Nanobody against a Quadrisphaera anti-sigma factor antagonist: the replacements, one design at a time

The target is an anti-sigma factor antagonist from Quadrisphaera, possibly one domain of a longer protein. Proteins of this family help bacteria control transcription by binding anti-sigma factors. The binder is a nanobody of 126 residues, and both chains are numbered straight along the sequences shown, not by an antibody scheme.

Target: MRRPLDVDLHRNDENDEVEVLHLIGDLDLQSAPELRGWSSELLAEPADGGERATVVVVDLTDVPFVDSTGVGALLSVRREVRARGGELVLAGPSPELRHLLGSLGLPAVLRVYDTRDDAVAHLRQPDVSS
Starting nanobody: EVQLQASGGGLVQAGGSLRLSCAASGRTRYIGYVAWFRQAPGKEREFVTAINWRGGDTSYTDSVKGRFTISRDNAKNTVYLEMNSLKPEDTAVYYCATHLSLNNRIYEDEERYRYWGQGTQVTVSS

Structure prediction before any mutation:
Amino acid sequence: MRRPLDVDLHRNDENDEVEVLHLIGDLDLQSAPELRGWSSELLAEPADGGERATVVVVDLTDVPFVDSTGVGALLSVRREVRARGGELVLAGPSPELRHLLGSLGLPAVLRVYDTRDDAVAHLRQPDVSS
Amino acid sequence: EVQLQASGGGLVQAGGSLRLSCAASGRTRYIGYVAWFRQAPGKEREFVTAINWRGGDTSYTDSVKGRFTISRDNAKNTVYLEMNSLKPEDTAVYYCATHLSLNNRIYEDEERYRYWGQGTQVTVSS
């Protein structure tokens, strides 16, 4: 049974630079184009002075199914975020998705966290540089 | 963040009418769905009605169908609840709630709603 994909937005109250995309449902051939379109609209935010997020957390906790087309959509969103100088990370992927990412060699370029809270906590720790 | 201001409550006799308003401010561009919930004294908060922002689709709990109408005014970032044929059992604090979403769905589960107004009291006397 296919679940339609919903995307809810959650701004981190403590860090306005982080936008959480909470995905709910299946990320597959049918929903991948929807995700790409919705994400492009979000990333293009209007010139009315809105703050742009520099980090996008994709929360996959409520995504029971992701296929290779869905992974492709995630990579497309990441490319768009990085073209704007930002970063995209994943949170809460299923064991099956973790395995798929591993078989594709993607953990080298996609950071994965157990939960959205873990991702946000890690991103709030600035690099120590001299 | 989104801030919601509910207003329009009051005291009315059974059979009467009220109009509630829920005005949104802040990050309103991505409002996806808005709902009214209500909580009577000593009871759990319950879903009343919802509307999606973009498509205007609506849902109503059975006990209010035909009596309540939800609508929106996009120019004012405001949702209205017209309540007609009011009954004493409609007495409650009415809350509007919303969440930011990129899709066109609505939800009856209050856990889907992140932003809540402070509520407005509706009292229907017999």
């Amino acid at each position: 049974m296919r679940r339609p994909l919903d995307v809810d937005l959650h701004r981190n109250d403590e860090n306005d630079e982080v936008e959480v995309l909470h995905l709910i449902g299946d990320l597959d051939l049918q929903s991948a184009p929807e995700l790409r379109g919705w994400s492009s609209e979000l990333l293009a935010e209007p010139a009315d002075g809105g703050e742009r997020a520099t980090v996008v957390v994709v929360d996959l906790t409520d995504v029971p199914f992701v296929d290779s087309t869905g992974v492709g959509a995630l990579l497309s969103v990441r490319r768009e975020v990085r073209a704007r100088g930002g970063e995209l990370v994943l949170a809460g992927p299923s064991p099956e998705l973790r395995h798929l990412l591993g078989s594709l060699g993607l953990p080298a370029v996609l950071r994965v966290y157990d939960t959205r809270d873990d991702a946000v906590a890690h991103l709030r720790q600035p690099d120590v540089s001299s | 963040e989104v801030q919601l201001q509910a207003s329009g409550g009051g005291l009315v006799q059974a059979g009467g009418s009220l109009r509630l308003s829920c005005a949104a401010s802040g990050r309103t561009r991505y409002i996806g769905y808005v709902a009214w919930f209500r909580q009577a004294p000593g009871k759990e908060r319950e879903f009343v009605t919802a509307i999606n922002w973009r498509g205007g689709d609506t849902s109503y709990t059975d006990s209010v169908k035909g009596r309540f109408t939800i609508s929106r005014d996009n120019a004012k970032n405001t949702v209205y609840l017209e309540m007609n044929s009011l009954k004493p059992e409609d007495t409650a604090v009415y809350y509007c709630a919303t969440h930011l979403s990129l899709n066109n769905r609505i939800y009856e589960d209050e856990e889907r709603y992140r932003y809540w107004g402070q509520g407005t009291q509706v009292t229907v006397s017999s």

Everything here, structures and binding effects alike, came from computation; nothing was measured.

In the starting model, CDR3 lay along the target's strand from D6 to H10. The binder's L100 and L102 made backbone-to-backbone H-bonds with the target's L9 and V7, and the L102 side chain packed on V7, L9 and W38. Around them, the binder's R105 and R112 formed salt bridges with the target's D6 and D8. From CDR1, Y30 packed on the target's L9 and L42, while R27 paired with E19. Each design below changed two binder residues and was compared with the reference, meaning the best design so far.

1. The first design combined S101K and Y107L, both in CDR3. S101 had H-bonded to the target's D8 and to the backbone of V7, and Y107 had H-bonded to D6. When you put S101K and Y107L into the binder, predicted affinity for the target falls, so the reference stayed as it was. Neither new side chain could be placed reliably. A likely factor is that leucine cannot make the H-bond tyrosine gave to D6, though the pair was never separated.

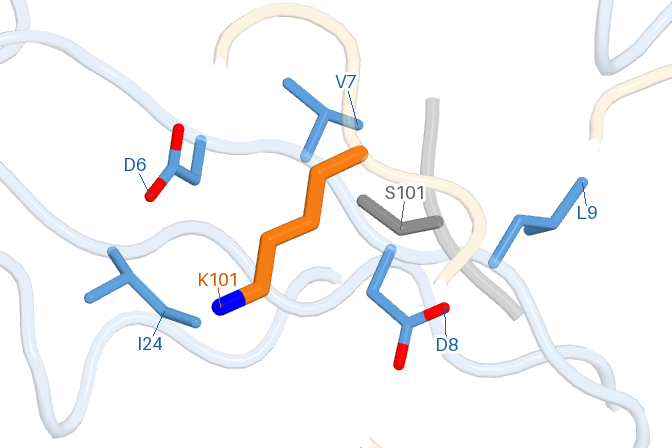
Close-up of S101K with the target's D6, V7, D8, L9 and I24; the old side chain is gray, the new one orange and the target's residues blue. Throughout, dashed lines are the polar contacts of just the one model drawn; the discussion ignores those that don't recur across predictions.

2. Next came Y30D in CDR1 with N103I in CDR3. Y30 had packed on the target's L9 and L42; N103 had H-bonded to D6 and packed on D6 and W38. Modelled binding of this binder to the target, given Y30D and N103I, drops sharply. The reference was kept. The model gave no dependable position for either residue. My inference is that a small charged aspartate was a poor stand-in for an aromatic ring against L9 and L42, while isoleucine gave up the polar contact with D6.

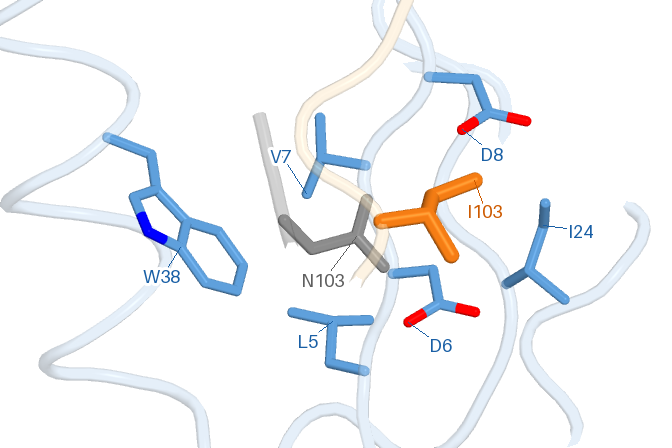
Close-up of N103I, laid onto the earlier design's pose, with the target's L5, D6, V7, D8, I24 and W38.

3. This design changed two CDR3 neighbors, L102Y and N103L. L102 had packed on the target's V7, L9 and W38, with backbone H-bonds to V7 and W38. N103 had touched D6 and W38, including an H-bond to D6. In terms of predicted binding, L102Y with N103L is a large step backward from the running best, and the reference did not change. The new contacts were too uncertain to read. The bulkier tyrosine may have fitted poorly where leucine had sat, and leucine at 103 could not H-bond to D6.

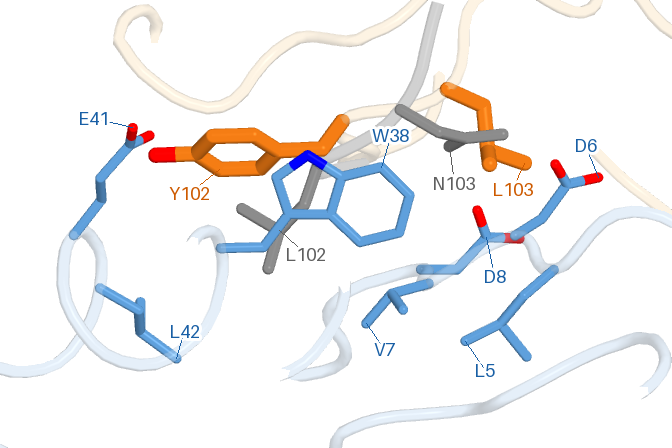
Close-up of L102Y and N103L, laid onto the earlier design's pose, with the target's L5, D6, V7, D8, W38, E41 and L42.

4. Here the replacements were Y30I in CDR1 and L100V in CDR3. Y30 had rested on the target's L9 and L42. L100 had packed on L9 and shared a backbone-to-backbone H-bond with it. On this prediction, Y30I plus L100V would make binding weaker, so the reference stood. No trustworthy contacts emerged for either residue. Both replacements were still greasy but smaller, so lost contact area is a plausible reason.

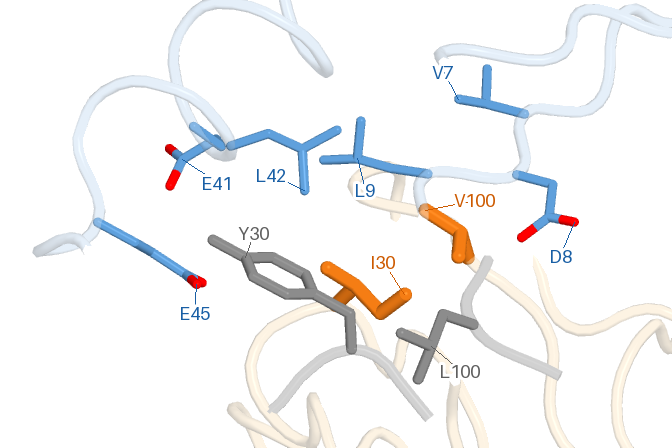
Close-up of Y30I and L100V with the target's V7, D8, L9, E41, L42 and E45.

5. Two CDR3 residues changed together, Y107H and R112Y. Y107 had H-bonded to the target's D6, and R112 had formed a salt bridge with D8. Under Y107H and R112Y, predicted binding to the target is worse, and the reference was retained. The new side chains had no settled position. Tyrosine carries no positive charge, so the salt bridge with D8 could not be kept; that is the likelier cost, though the pairing leaves it unproven.

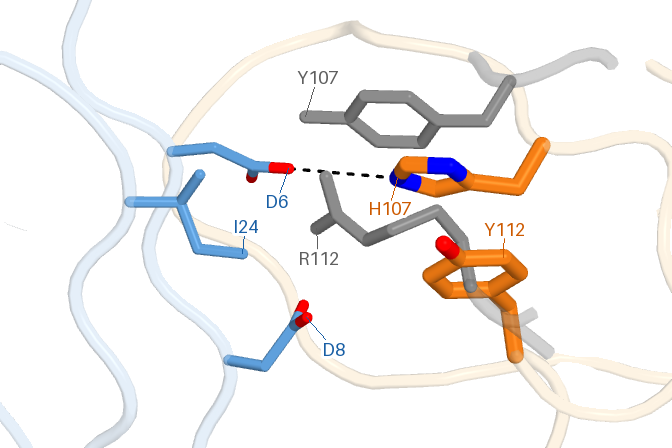
Close-up of R112Y and Y107H with the target's D6, D8 and I24.

6. R27K and Y33F were both in CDR1. R27 had paired with the target's E19 while sitting near the like-charged R11, and Y33 had only grazed D8. When you put R27K and Y33F into the binder, expected affinity for the target falls. The reference carried on unchanged. Neither residue was placed with confidence. Lysine keeps the positive charge and phenylalanine keeps the ring, so the contacts don't explain this result.

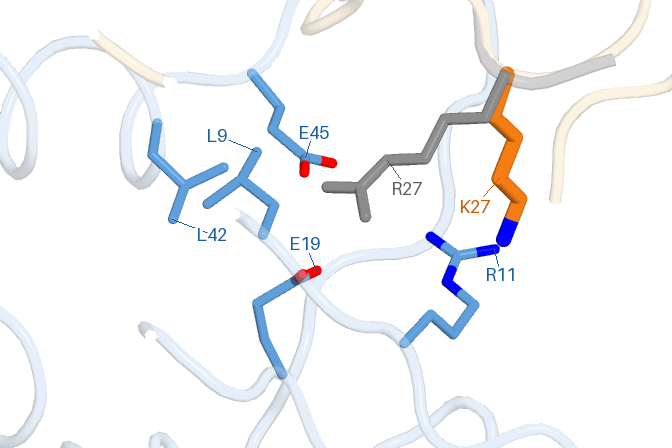
Close-up of R27K, laid onto the earlier design's pose, with the target's L9, R11, E19, L42 and E45.

7. This design made two conservative CDR3 swaps, S101T and R105K. S101 had H-bonded to the target's D8 and the backbone of V7; R105 had packed on P4 and formed a salt bridge with D6. Computed binding of this binder to the target, given S101T and R105K, drops, leaving the reference in place. The model could not settle either new side chain. Threonine keeps the hydroxyl and lysine the charge, so perhaps the changes in size and shape mattered, but nothing here says which.

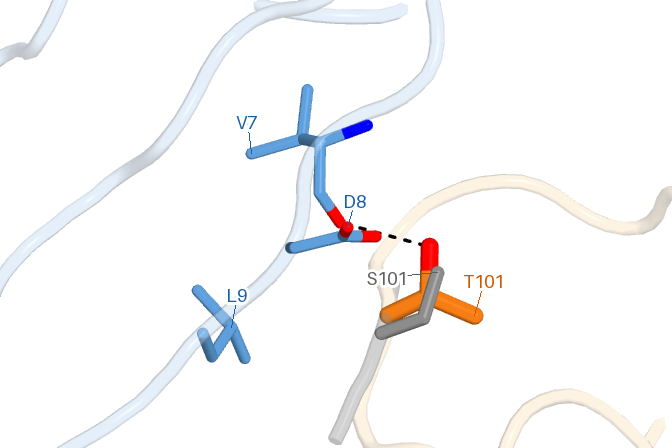
Close-up of S101T with the target's V7, D8 and L9.

8. Y33A in CDR1 was paired with N103S in CDR3. Y33 had made only slight contact with the target's D8, whereas N103 had H-bonded to D6 and packed on D6 and W38. In terms of predicted binding, Y33A with N103S is an improvement over the running best, and the design became the new reference. S103 kept all of N103's contacts, while A33 made no steady one; elsewhere, the binder's H99 stopped packing on D8. Serine is small and polar, which probably let it preserve the link to D6. The gain itself can't be assigned to either replacement.

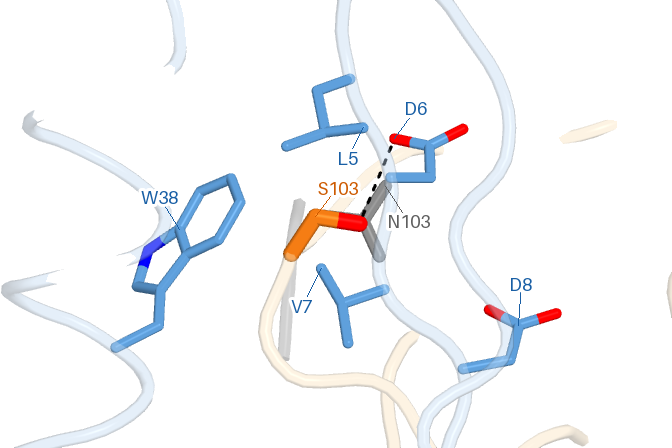
Close-up of N103S with the target's L5, D6, V7, D8 and W38.

9. Working from that reference, the next design combined L102M and R105K in CDR3. L102 had packed on the target's V7, L9 and W38 and H-bonded to V7 through its backbone; R105 had packed on P4 and D6. On this prediction, L102M plus R105K would make binding much weaker, so both were dropped. M102 kept the listed contacts of L102, but K105 had only a faint touch on P4 and D6, and the whole pose shifted. The weakened grip at 105 may have contributed.

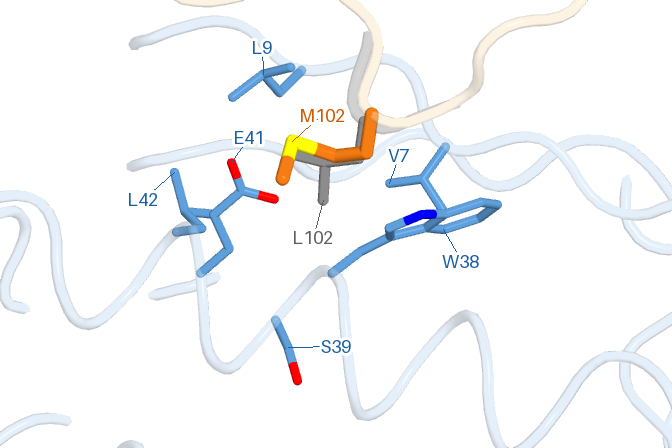
Close-up of L102M with the target's V7, L9, W38, S39, E41 and L42.

10. E108P and R114A both fell in the later part of CDR3. E108 had no steady contact; R114 had packed on the target's H10 but sat close to the like-charged R116. Under E108P and R114A, predicted binding to the target is better, and both were carried forward in a new reference. Neither P108 nor A114 touched the target steadily, while the binder's S101 gained packing on D8. Removing the repulsion between R114 and R116 may have helped, but the effect of E108P wasn't isolated.

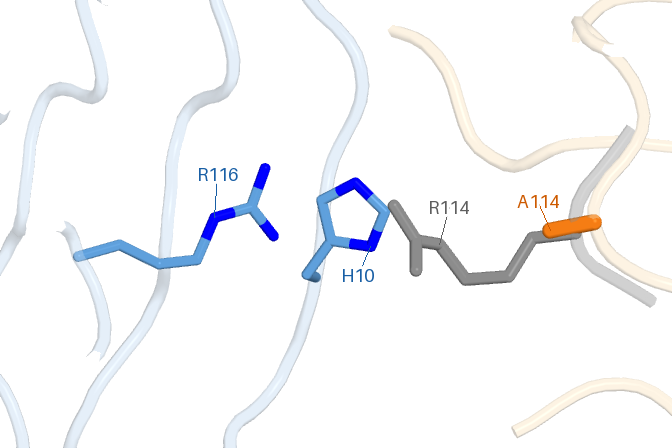
Close-up of R114A with the target's H10 and R116.

11. R27L in CDR1 came with L102D in CDR3. R27 had held its salt bridge with the target's E19, and L102 had packed on V7, L9 and W38 with backbone H-bonds to V7 and W38. When you put R27L and L102D into the binder, modelled affinity for the target falls steeply. The reference was unchanged. Neither residue had a reliable placement. The probable trouble is chemical mismatch: aspartate is charged where a greasy side chain had packed, and leucine cannot pair with E19.

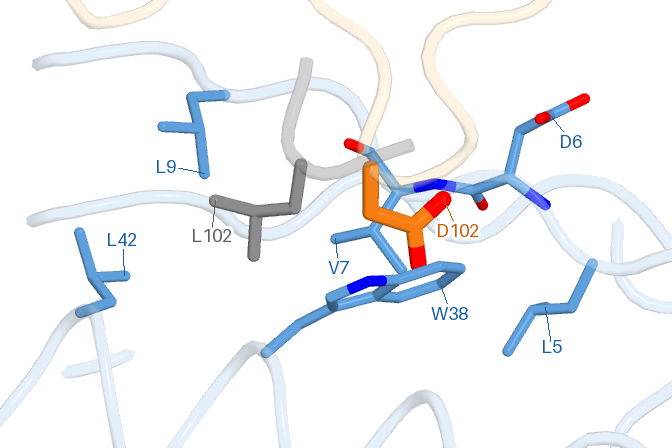
Close-up of L102D, laid onto the earlier design's pose, with the target's L5, D6, V7, L9, W38 and L42.

12. Neighbors R29K and Y30Q changed together in CDR1. R29 had packed on the target's E45 and formed a salt bridge with it; Y30 had packed on L9, L42 and E45 and H-bonded to E45. Predicted binding of this binder to the target, given R29K and Y30Q, drops, and the reference held. K29 now packed on A47 instead, Q30 kept only L9, and the binder's S101 lost its packing on D8. Losing the aromatic ring and the pairing with E45 would fit the decline.

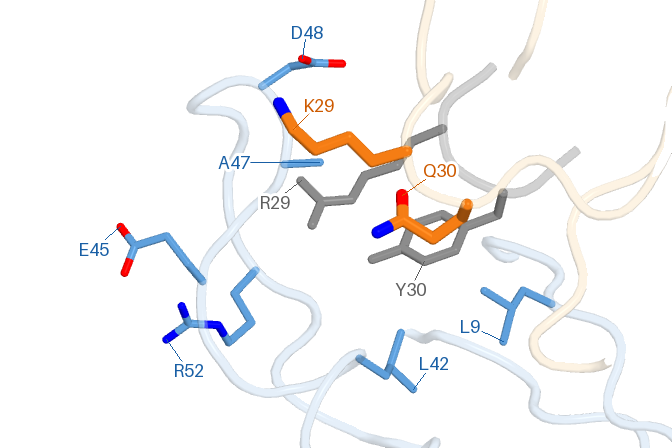
Close-up of Y30Q and R29K with the target's L9, L42, E45, A47, D48 and R52.

13. L102I and R105K were the CDR3 replacements here. L102 had its packing on the target's V7, L9 and W38 plus backbone H-bonds to V7 and W38; R105 had a salt bridge with D6, packing on P4 and D6, and an H-bond to the backbone of L5. In terms of computed binding, L102I with R105K is a large step backward from the running best, so neither was kept. The new contacts were unclear. Isoleucine is as greasy as leucine but branched differently, so shape may have mattered.

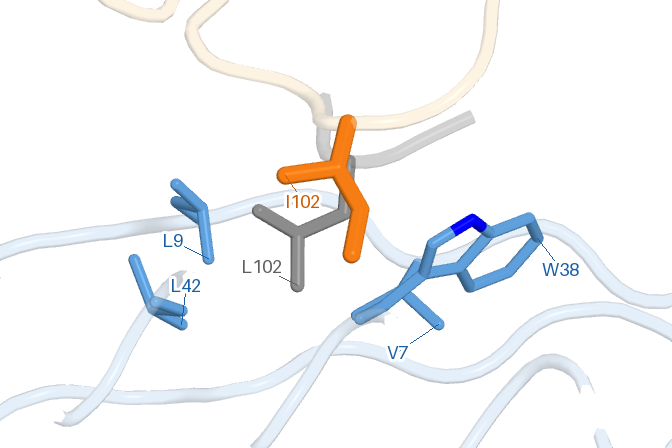
Close-up of L102I with the target's V7, L9, W38 and L42.

14. S103F and R112S changed CDR3 again. S103 had H-bonded to the target's D6 and packed on D6 and W38, and R112 had formed salt bridges with D6 and D8. On this prediction, S103F plus R112S would make binding much weaker; the reference stayed. Neither side chain settled into a dependable position. Phenylalanine cannot replace serine's H-bond, and serine cannot replace arginine's charge, so both changes plausibly hurt.

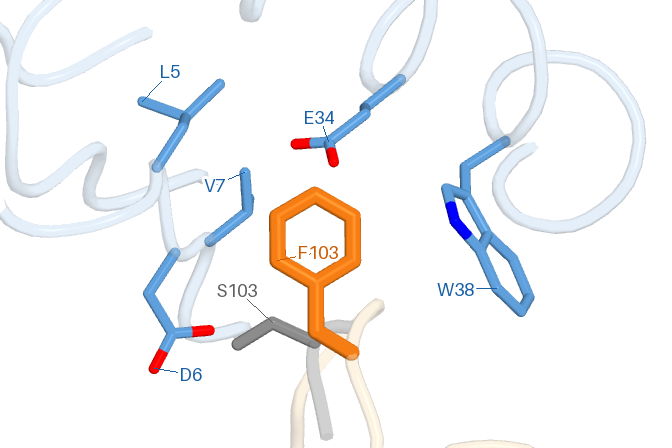
Close-up of S103F with the target's L5, D6, V7, E34 and W38.

15. G55T in CDR2 was joined by Y107H in CDR3. G55 had no steady contact, and Y107 had H-bonded to the target's D6. Under G55T and Y107H, predicted binding to the target is better, making this the new reference. T55 still touched nothing steadily, H107 kept the H-bond to D6, and the binder's R105 lost its packing on D6. Histidine evidently could fill tyrosine's polar role in the model, but the contacts don't explain the gain.

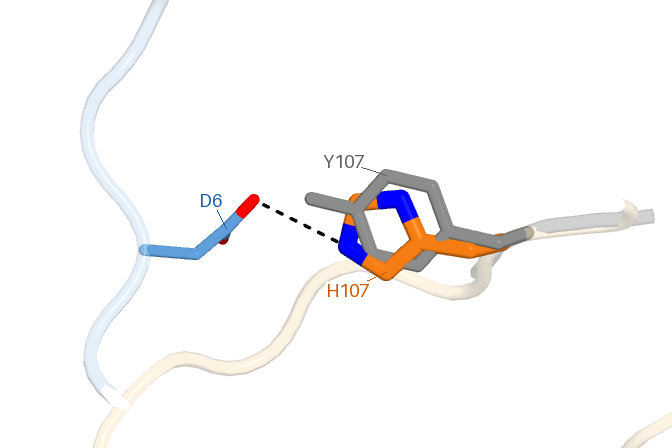
Close-up of Y107H with the target's D6.

16. R105L and R112E removed two CDR3 arginines. R105 had packed on the target's P4, H-bonded to the backbone of L5 and formed a salt bridge with D6; R112 had paired with D6 and D8 and packed on I24. When you put R105L and R112E into the binder, predicted affinity for the target falls heavily. The reference remained. No firm contacts could be assigned. The likely reason is charge: leucine has none, and glutamate would repel the acidic D6 and D8.

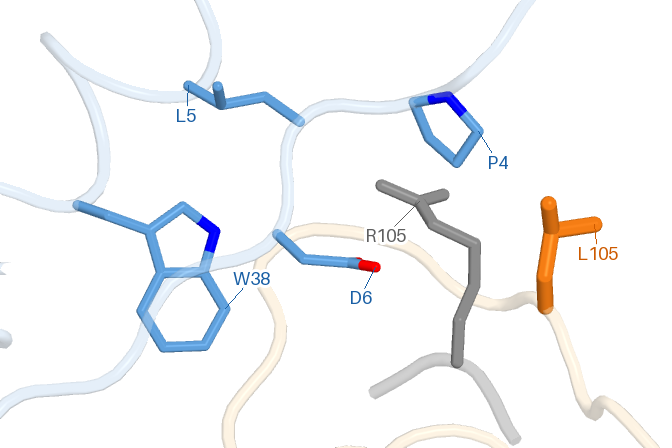
Close-up of R105L with the target's P4, L5, D6 and W38.

17. L102K was paired with Y115N, both in CDR3. L102 had packed on the target's V7, L9 and W38 and shared a backbone-to-backbone H-bond with V7; Y115 had barely reached H10. Modelled binding of this binder to the target, given L102K and Y115N, drops sharply, so the reference was kept. K102 packed on W38, formed a salt bridge with E41 and moved its backbone H-bond to L9, while N115 had no steady contact. The pose shifted, and the binder's R27 lost E19. The new salt bridge apparently didn't repay the lost greasy packing.

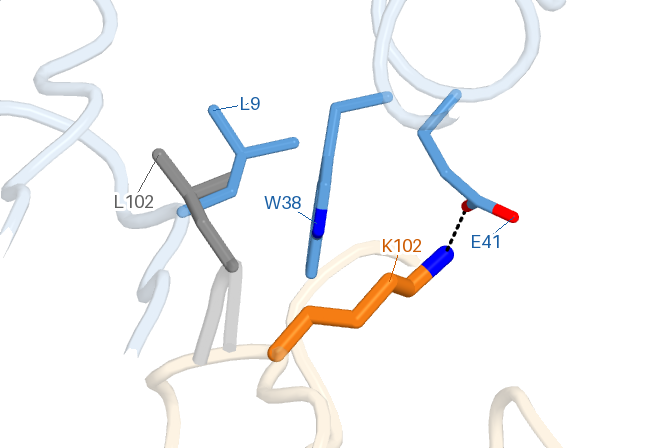
Close-up of L102K, with the old binder laid onto the new pose and the target's L9, W38 and E41 drawn.

The overall best was therefore the design from paragraph 15, carrying Y33A, G55T, N103S, Y107H, E108P and R114A. Its predicted binding was far better than the starting nanobody's.

Final nanobody: EVQLQASGGGLVQAGGSLRLSCAASGRTRYIGAVAWFRQAPGKEREFVTAINWRTGDTSYTDSVKGRFTISRDNAKNTVYLEMNSLKPEDTAVYYCATHLSLSNRIHPDEERYAYWGQGTQVTVSS

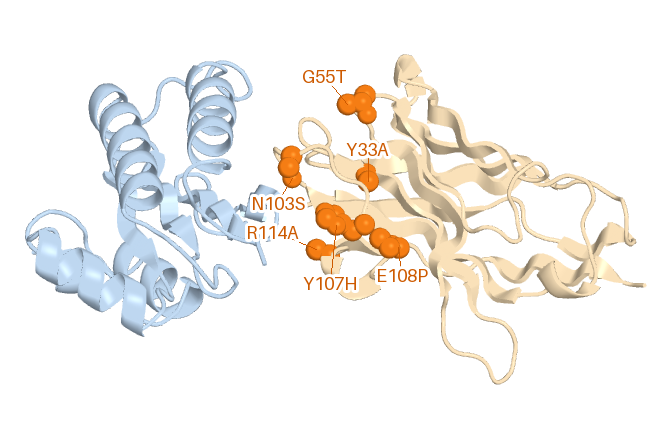
The whole final complex, with the target pale blue, the binder pale orange and the side chains that differ from the start as orange spheres.

What this target wants from a binder, as far as the predictions go, is a greasy center ringed by polar and positive contacts. They favor leucine at 102, against the target's V7, L9 and W38: tyrosine, methionine, aspartate, isoleucine and lysine all appeared in much weaker designs, though always beside another change. Position 103 favors a small polar side chain that can reach D6, such as serine, over greasy ones. Arginines at 105 and 112 suit the acidic D6 and D8; lysine at 105 appeared only in weaker designs, again never alone. Position 107 seems to need an H-bonding partner for D6, and either tyrosine or histidine can serve.

At the edges, the predictions favor keeping Y30 on L9 and L42, R27 near E19, and S101 by V7 and D8, with the same doubt about paired changes. Things to avoid are acidic residues facing D6 and D8, charge in the greasy spot at 102, and probably surplus positive charge near R116.